Engineer: We have a nanobody designed against a 2Fe-2S ferredoxin from Comamonadaceae.

The target sequence is: MSTHVSTQAEAIQCEADGFEFEAVPGRTLMQALKDTGFDIEASCEGCLVCATCHVVLAPEWYERLGPPAADEQALLDCLAVTSPTSRLSCQIVLASEMHGLSVEIPR

The starting binder is: QVQLVESGGGLVQAGGSLRLSCAASGISSKLAAMAWYRQDPGKQRALVARIISSGRTDYDDSVKGRFTISRDNAKNTVHLQMNSLKPEDTAVYYCNAEDPKYRENYWGQGTQVTVSS

Modelled complex:
Amino acid sequence: MSTHVSTQAEAIQCEADGFEFEAVPGRTLMQALKDTGFDIEASCEGCLVCATCHVVLAPEWYERLGPPAADEQALLDCLAVTSPTSRLSCQIVLASEMHGLSVEIPR
Amino acid sequence: QVQLVESGGGLVQAGGSLRLSCAASGISSKLAAMAWYRQDPGKQRALVARIISSGRTDYDDSVKGRFTISRDNAKNTVHLQMNSLKPEDTAVYYCNAEDPKYRENYWGQGTQVTVSS
């Protein structure tokens, strides 16, 4: 198996709210969004005690990634407004097969 | 206040070259992308080239191999090296910057490129 990392070869392309960015697999989507400069809330920093890192996945990506786990769903259920494809970005660990991931950041 | 200022346009003979430059000022946030668009009379702006902060580029098919986009993230500047210019490259070229923090697109005032045959 290869352990070498090349520029661009391990990065995946993502977009949020129509703004394209690249992210490194192994990091959470929340971390990648913050690093890119999106003003995403992340009050609990991924500790599953808040839902401020809420994103809405494109339908094809929700189908590929699957529904949230029970603890994540419980936090999503506390939000006043969600989408059928809502997830918490702190619970999405980026992987190489997620090239083309598309999300929206609710306001 | 954010301002994008283009320079480098002008009149050039077919086969010649121009280098467009754009400097963004008043930016306090990271820019996800910078780009050049063109606008022909009576048409909507069309993407010519885009470069994201990681350095990846996208080009319109009509300019691949002739135009090169580059950016300096520290200075928030973007350049378009336009080689082998053709009369059909004649247009107003606009600088664009994408600000993910405010979910805004910023635009310059445009610079005219005219390629004479």

How does it sit?

Analyst: Every structure and binding effect here is a computational prediction, not a measurement. Numbering runs sequentially along each chain, without an antibody scheme. In the binder's CDR1, Lys30 hydrogen-bonds to the backbone of target Asp35. CDR2 meets a target strand, with Ile52, Ser54 and Arg56 gathered around its Glu22. In CDR3, Pro100 and Lys101 lie by target Gly37, Glu98 rests on target Phe19, and Arg103 forms a salt bridge with target Asp17.

Engineer: Take a candidate with Ser54Thr in CDR2 and Asp99Asn and Pro100Ser in CDR3. Is predicted binding stronger or weaker?

Analyst: Weaker, with no reliable pose. In the starting design, Ser54 hydrogen-bonds to target Glu22, Asp99 grazes target Phe19, and Pro100 packs against target Thr36, Gly37 and Phe38. Losing proline's ring may loosen the loop, but the three replacements can't be separated.

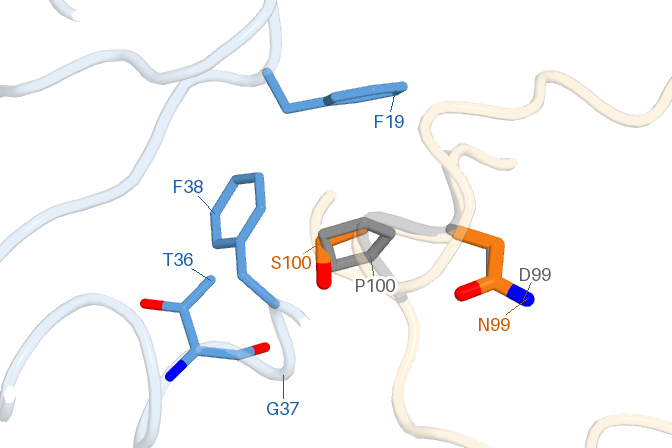
Pro100Ser and Asp99Asn, overlaid on the earlier pose near target Phe19 and Thr36 to Phe38, with old side chains gray, new ones orange and target residues blue. Here and below, any dashes link polar atoms that lie close in one sampled model; the description keeps to bonds found in a majority of the models.

Engineer: Is modelled binding gained or reduced with Arg56Ser and Pro100Asn?

Analyst: Reduced, and the binder's placement becomes uncertain. Arg56 hydrogen-bonds to target Gln13 and pairs with target Glu22. Serine has neither that reach nor that charge, and asparagine again removes the proline ring, so either could matter.

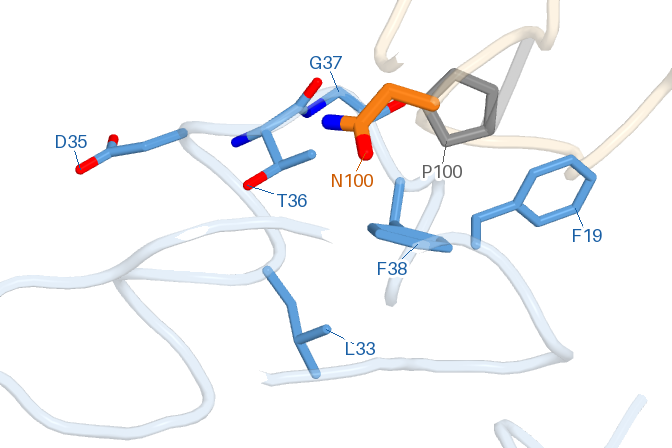
Pro100Asn, overlaid on the earlier pose near target Phe19, Thr36, Gly37 and Phe38.

Engineer: If a variant with Ser54Arg and Pro100Leu were built, would it beat the current lead, still our starting design?

Analyst: Probably not; it's predicted to fall short, without a dependable pose. Arginine could in principle pair with target Glu22, but it is far larger than the serine bonded there. Leucine keeps position 100 nonpolar while giving up proline's backbone restraint.

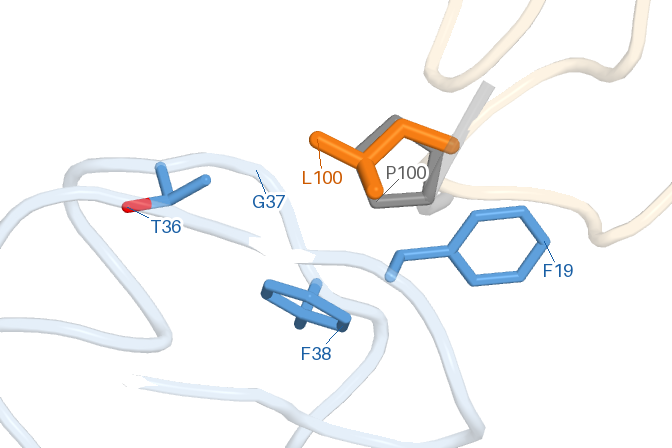
Pro100Leu beside target Phe19, Thr36, Gly37 and Phe38.

Engineer: Pick the word for predicted binding with Lys30Arg and Lys101Arg: stronger or weaker?

Analyst: Weaker, and no clear pose emerges. Lys30 bonds to the backbone of target Asp35, while Lys101 bonds backbone to backbone with target Gly37. Both charges survive, so arginine's broader tip may fit poorly at one site or both.

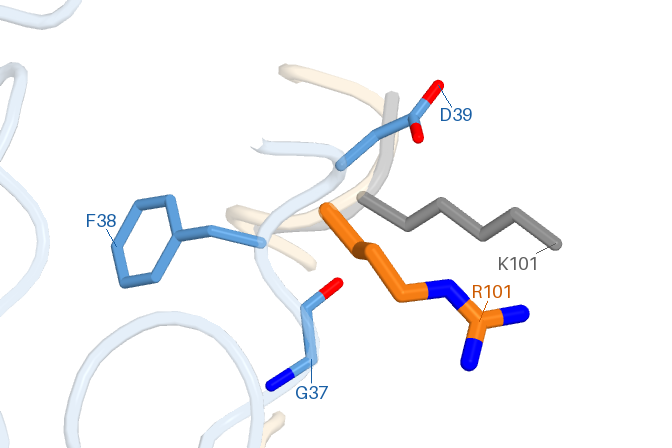
Lys101Arg, overlaid on the earlier pose near target Gly37, Phe38 and Asp39.

Engineer: Do Pro100Arg and Arg103Phe bring a predicted gain or a reduction?

Analyst: A reduction, with the docking left unresolved. Arg103 pairs with target Asp17 and packs on target Phe19, Ile105 and Arg107. Phenylalanine might pack there but can't form a salt bridge, and position 100 trades a compact ring for a long, charged chain.

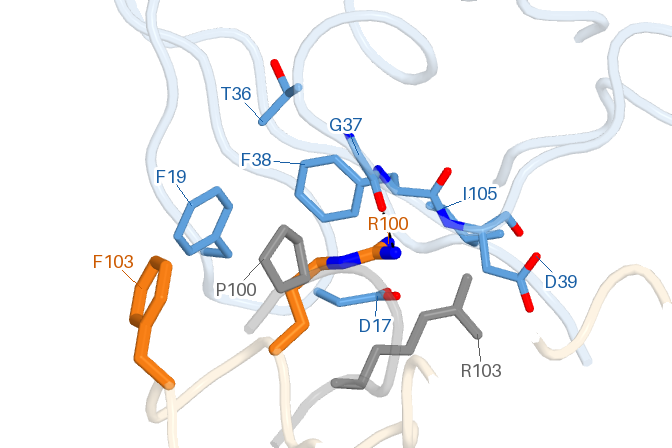
Pro100Arg and Arg103Phe near target Asp17, Phe19, Gly37, Phe38 and Ile105.

Engineer: Would Ile52Leu in CDR2, together with Lys101Arg, outbind the current lead?

Analyst: Probably not; it's expected to do worse, and its pose can't be trusted. Ile52 packs on target Phe21 and Glu22, and leucine only moves the branch point. Lys101Arg now appears in two weaker candidates, which raises suspicion without isolating it.

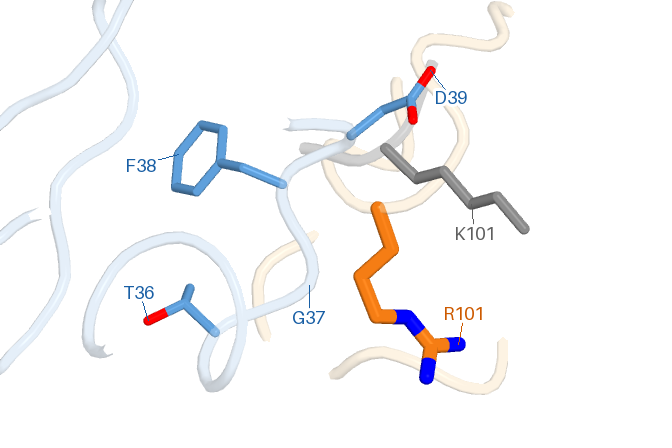
Lys101Arg beside target Thr36, Gly37, Phe38 and Asp39.

Engineer: With Ala32Val in CDR1 and Ile52Asn, is computed binding stronger or weaker?

Analyst: Weaker, with no settled position on the target. Ala32 only brushes target Glu20 and Thr36, and valine adds bulk there. Asparagine puts a polar amide where isoleucine meets target Phe21, plausibly a poorer match.

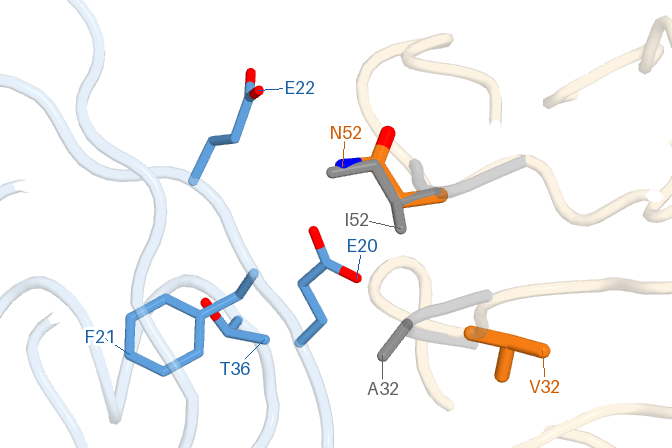
Ile52Asn and Ala32Val, overlaid on the earlier pose near target Glu20, Phe21, Glu22 and Thr36.

Engineer: Is predicted binding gained or reduced with Ile52Leu and, in CDR3, Glu104Arg?

Analyst: Gained, so both carry forward in the current lead. The contacts don't explain it: Leu52 only skims target Gln13, Glu20 and Glu22, where isoleucine packed against the strand, and position 104 grazes target Phe19 before and after. Swapping a negative charge for a positive one may suit this acidic face, though neither replacement is tested alone.

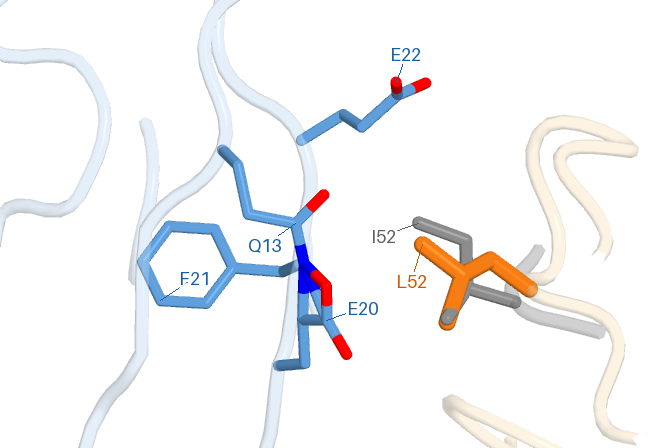
Ile52Leu beside target Gln13, Glu20, Phe21 and Glu22.

Engineer: Suppose we add Ala32Ser and Arg103Leu. Would that beat the current lead?

Analyst: Most likely, yes, by the prediction, and it becomes the current lead. Ser32 lightly touches target Phe19, Glu20 and Thr36, where alanine had no steady contact in the previous lead. Leu103 packs on target Asp17 and Phe19, giving up the salt bridge but also the like charge beside target Arg107. Binder Lys30 gains packing on target Thr36 and Gly37, and binder Pro100 on target Phe19. That closer fit may be the benefit, whichever replacement causes it.

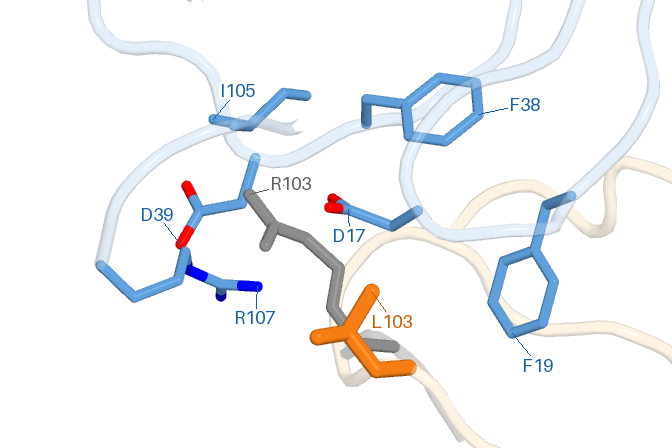
Arg103Leu near target Asp17, Phe19, Ile105 and Arg107.

Engineer: Stronger or weaker predicted binding for Pro100Tyr with Lys101Asn?

Analyst: Much weaker, with no credible pose. Pro100 nestles against target Phe19, Gly37 and Phe38, where tyrosine may be too large. Lys101 makes backbone hydrogen bonds with target Gly37 and Arg107 and lies against target Asp39, an acid that should suit lysine better than asparagine.

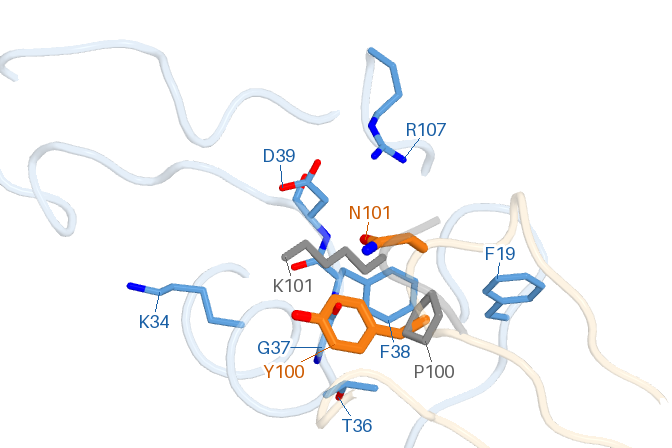
Pro100Tyr and Lys101Asn, overlaid on the earlier pose near target Phe19, Gly37, Phe38, Asp39 and Arg107.

Engineer: Does the model show binding gained or reduced with Lys30Trp and Arg56Leu?

Analyst: Sharply reduced, and the arrangement is uncertain. Lys30 bonds to the backbone of target Asp35 at the end of a helix. In this lead, Arg56 bonds to target Gln13 and pairs with target Glu20. Both replacements put hydrophobic groups in place of positive, hydrogen-bonding tips, which probably suits these sites poorly.

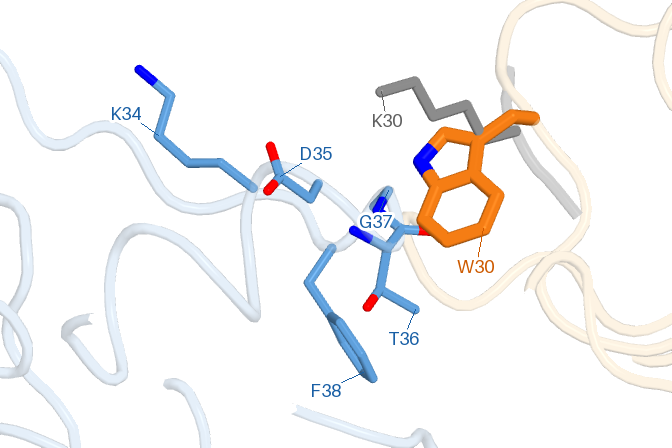
Lys30Trp, overlaid on the earlier pose near target Lys34, Asp35, Thr36 and Gly37.

Engineer: Would a binder with Arg50His and Ser54Lys, both in CDR2, surpass the current lead?

Analyst: Probably not; it's predicted to fall far short, with no firm pose. Arg50 forms a salt bridge with target Glu20, which a shorter, mostly neutral histidine is unlikely to keep. Lysine complements target Glu22 in charge but may overshoot the close contact serine makes.

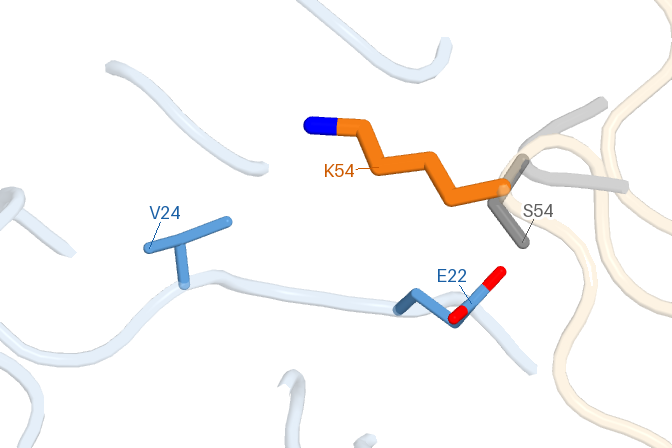
Ser54Lys beside target Glu22 and Val24.

Engineer: And Arg50His with Leu52Phe and Leu103Met: is modelled binding stronger or weaker?

Analyst: Far weaker, and the binder can't be placed reliably. The bridge to target Glu20 is again at risk. Phenylalanine enlarges the side chain against target Phe21, and methionine brings more flexibility beside target Asp17 and Phe19. Arg50His is shared with the previous candidate, but never appears alone.

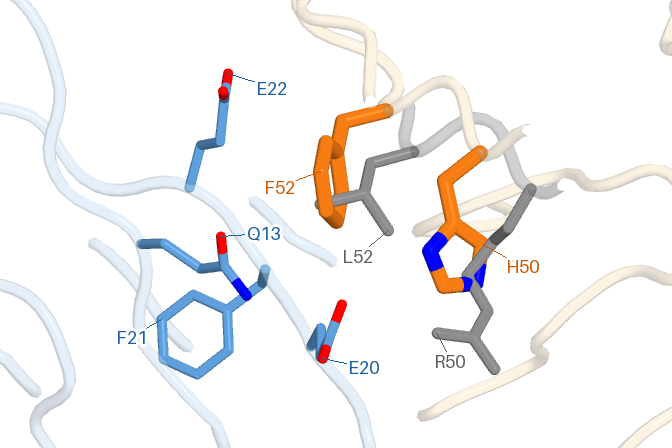
Leu52Phe and Arg50His near target Gln13, Glu20, Phe21 and Glu22.

Engineer: Is a gain or a reduction expected from Arg56His, Asp99Trp and Leu103Asn?

Analyst: A large reduction, with the pose in doubt. Histidine lacks Arg56's reach toward target Gln13 and Glu20. Tryptophan adds great bulk where Asp99 hardly meets target Phe19, and asparagine replaces leucine's packing on that ring with a short polar group. Any of them could contribute.

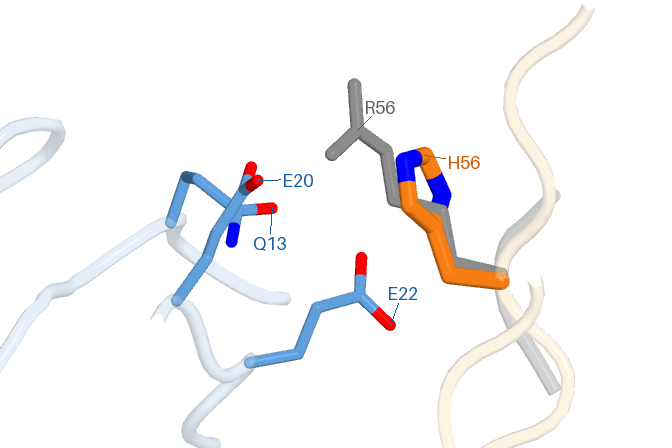
Arg56His, overlaid on the earlier pose near target Gln13, Glu20 and Glu22.

Engineer: If built, would Arg56Tyr with Pro100His bind better than the current lead?

Analyst: Probably not; the prediction puts it far behind, without a convincing pose. Tyrosine can hydrogen-bond but can't replace the salt bridge to target Glu20. Histidine's ring, unlike proline's, doesn't restrain the backbone beside target Gly37 and Phe38.

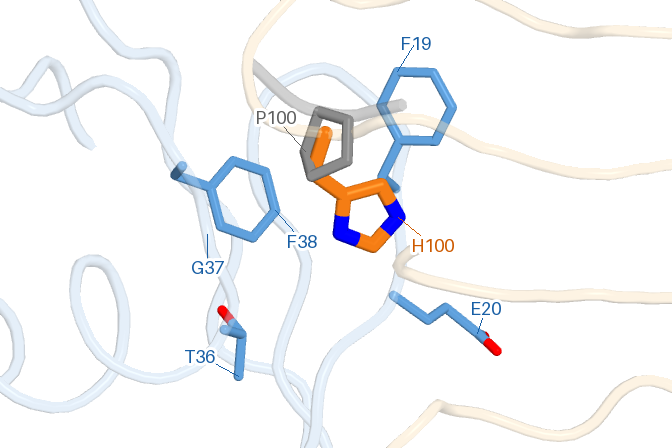
Pro100His near target Phe19, Thr36, Gly37 and Phe38.

Engineer: Which word fits predicted binding with Leu52Tyr and Arg56Ile, stronger or weaker?

Analyst: Weaker by a wide margin, with placement unresolved. Tyrosine may crowd the spot where Leu52 meets target Phe21. Isoleucine offers nothing polar to target Gln13 or Glu20, so, as with the other replacements at 56, lost charge and reach are plausible causes.

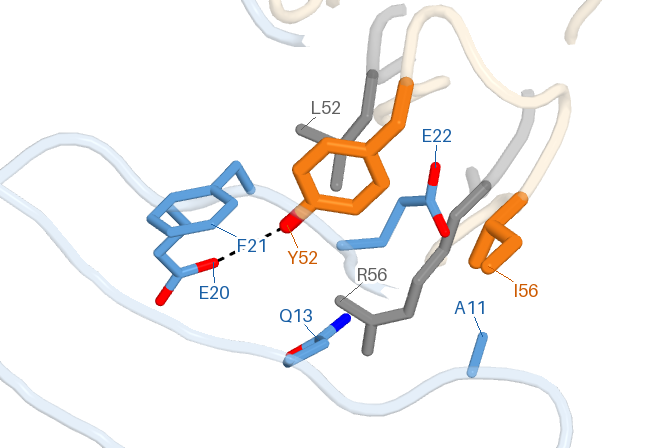
Leu52Tyr and Arg56Ile near target Gln13, Glu20, Phe21 and Glu22.

Engineer: Is computed binding gained or reduced with Asp58Thr in CDR2, Asp99Ser and Leu103Arg?

Analyst: Gained, and all three enter the current lead. Thr58 makes no steady contact but removes a negative charge near target Glu20. Ser99 grazes target Phe19 as aspartate did. The restored Arg103 still packs on target Phe19, regains its bridge to target Asp17 and bonds to the backbone of target Ile105, despite the like charge of target Arg107. Binder Leu52 adds packing on target Glu20, and binder Arg56 pairs with target Glu22. Better charge matching is a reasonable inference, though leucine and arginine at 103 have now each been part of an improvement.

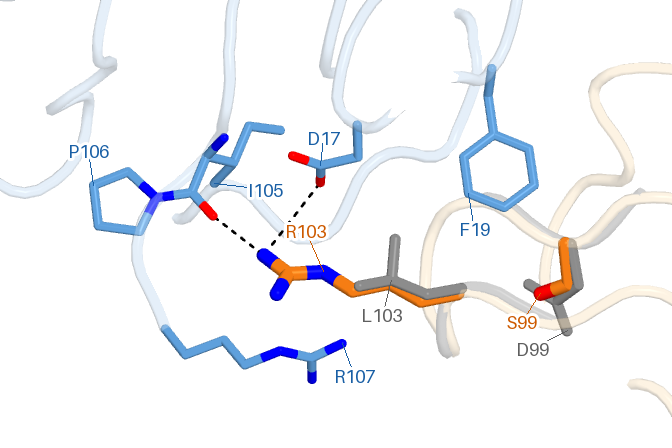
Leu103Arg and Asp99Ser near target Asp17, Phe19, Ile105 and Arg107.

Engineer: Would Ser32Gly, Lys101Ala and Arg103Leu together beat the current lead?

Analyst: Probably not; they're predicted to fall well short. Gly32 loses serine's light contacts. Ala101 keeps the backbone bond to target Gly37 but no longer packs on target Asp39. Leu103 still packs, but drops the bridge to target Asp17 and the bond to target Ile105. Binder Lys30 also loses packing on target Thr36, and binder Pro100 on target Phe19. Since Leu103 served in an earlier lead, it can't simply take the blame.

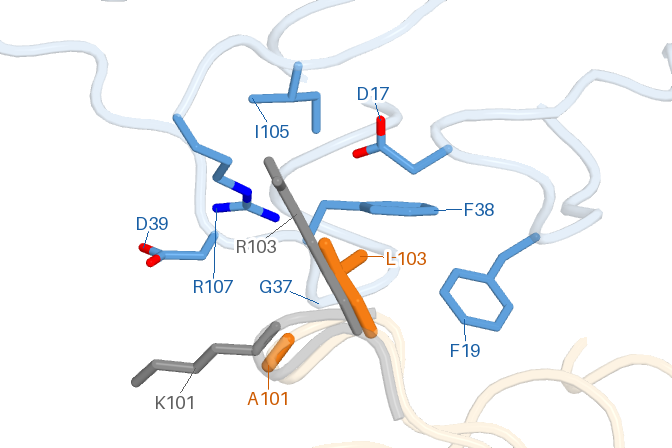
Arg103Leu and Lys101Ala near target Asp17, Phe19, Gly37, Asp39 and Ile105.

Engineer: With Arg50Ile and Ser54Arg, is predicted binding stronger or weaker?

Analyst: Much weaker, with no trustworthy pose. Isoleucine can't keep Arg50's bridge to target Glu20, and arginine may not fit where Ser54 bonds to target Glu22. Adding a positive charge at 54 evidently doesn't make up for the pair's costs.

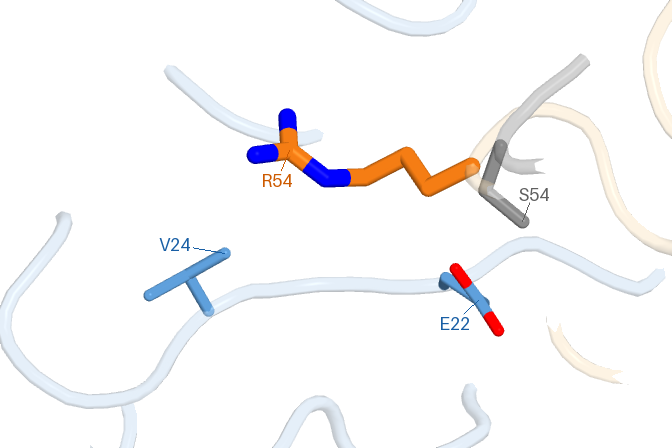
Ser54Arg beside target Glu22 and Val24.

Engineer: Which design comes out best overall?

Analyst: The one carrying Ala32Ser, Ile52Leu, Asp58Thr, Asp99Ser and Glu104Arg, with position 103 back at arginine. Its predicted binding is far better than the starting design's, though the modelled interface is only moderately certain.

Its sequence is: QVQLVESGGGLVQAGGSLRLSCAASGISSKLSAMAWYRQDPGKQRALVARILSSGRTTYDDSVKGRFTISRDNAKNTVHLQMNSLKPEDTAVYYCNAESPKYRRNYWGQGTQVTVSS

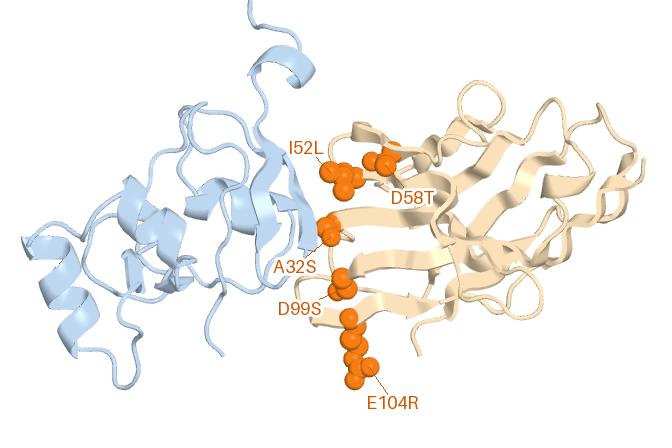
The whole final complex, with the target pale blue, the binder pale orange and side chains that differ from the start as orange spheres.

Engineer: So what does this target want from a binder?

Analyst: The predictions favor positive side chains placed against its acids: binder Arg50 at target Glu20, Arg56 at target Glu22, Lys101 by target Asp39, and Arg103 at target Asp17, although leucine can also serve at 103. They favor Lys30 at the backbone of target Asp35 and a small hydrogen-bonding Ser54 at target Glu22. For packing, they favor Leu52 against target Phe21 and compact Pro100 against target Phe19, Gly37 and Phe38. Binder Glu98 also rests on target Phe19, but is never varied.

They lean against acids at binder positions 58, 99 and 104, larger side chains at 54, aromatics at 52, and replacing Lys30, Arg50, Arg56, Pro100 or Lys101. Because every candidate combines replacements, these are patterns across designs, and each single position's contribution remains an inference.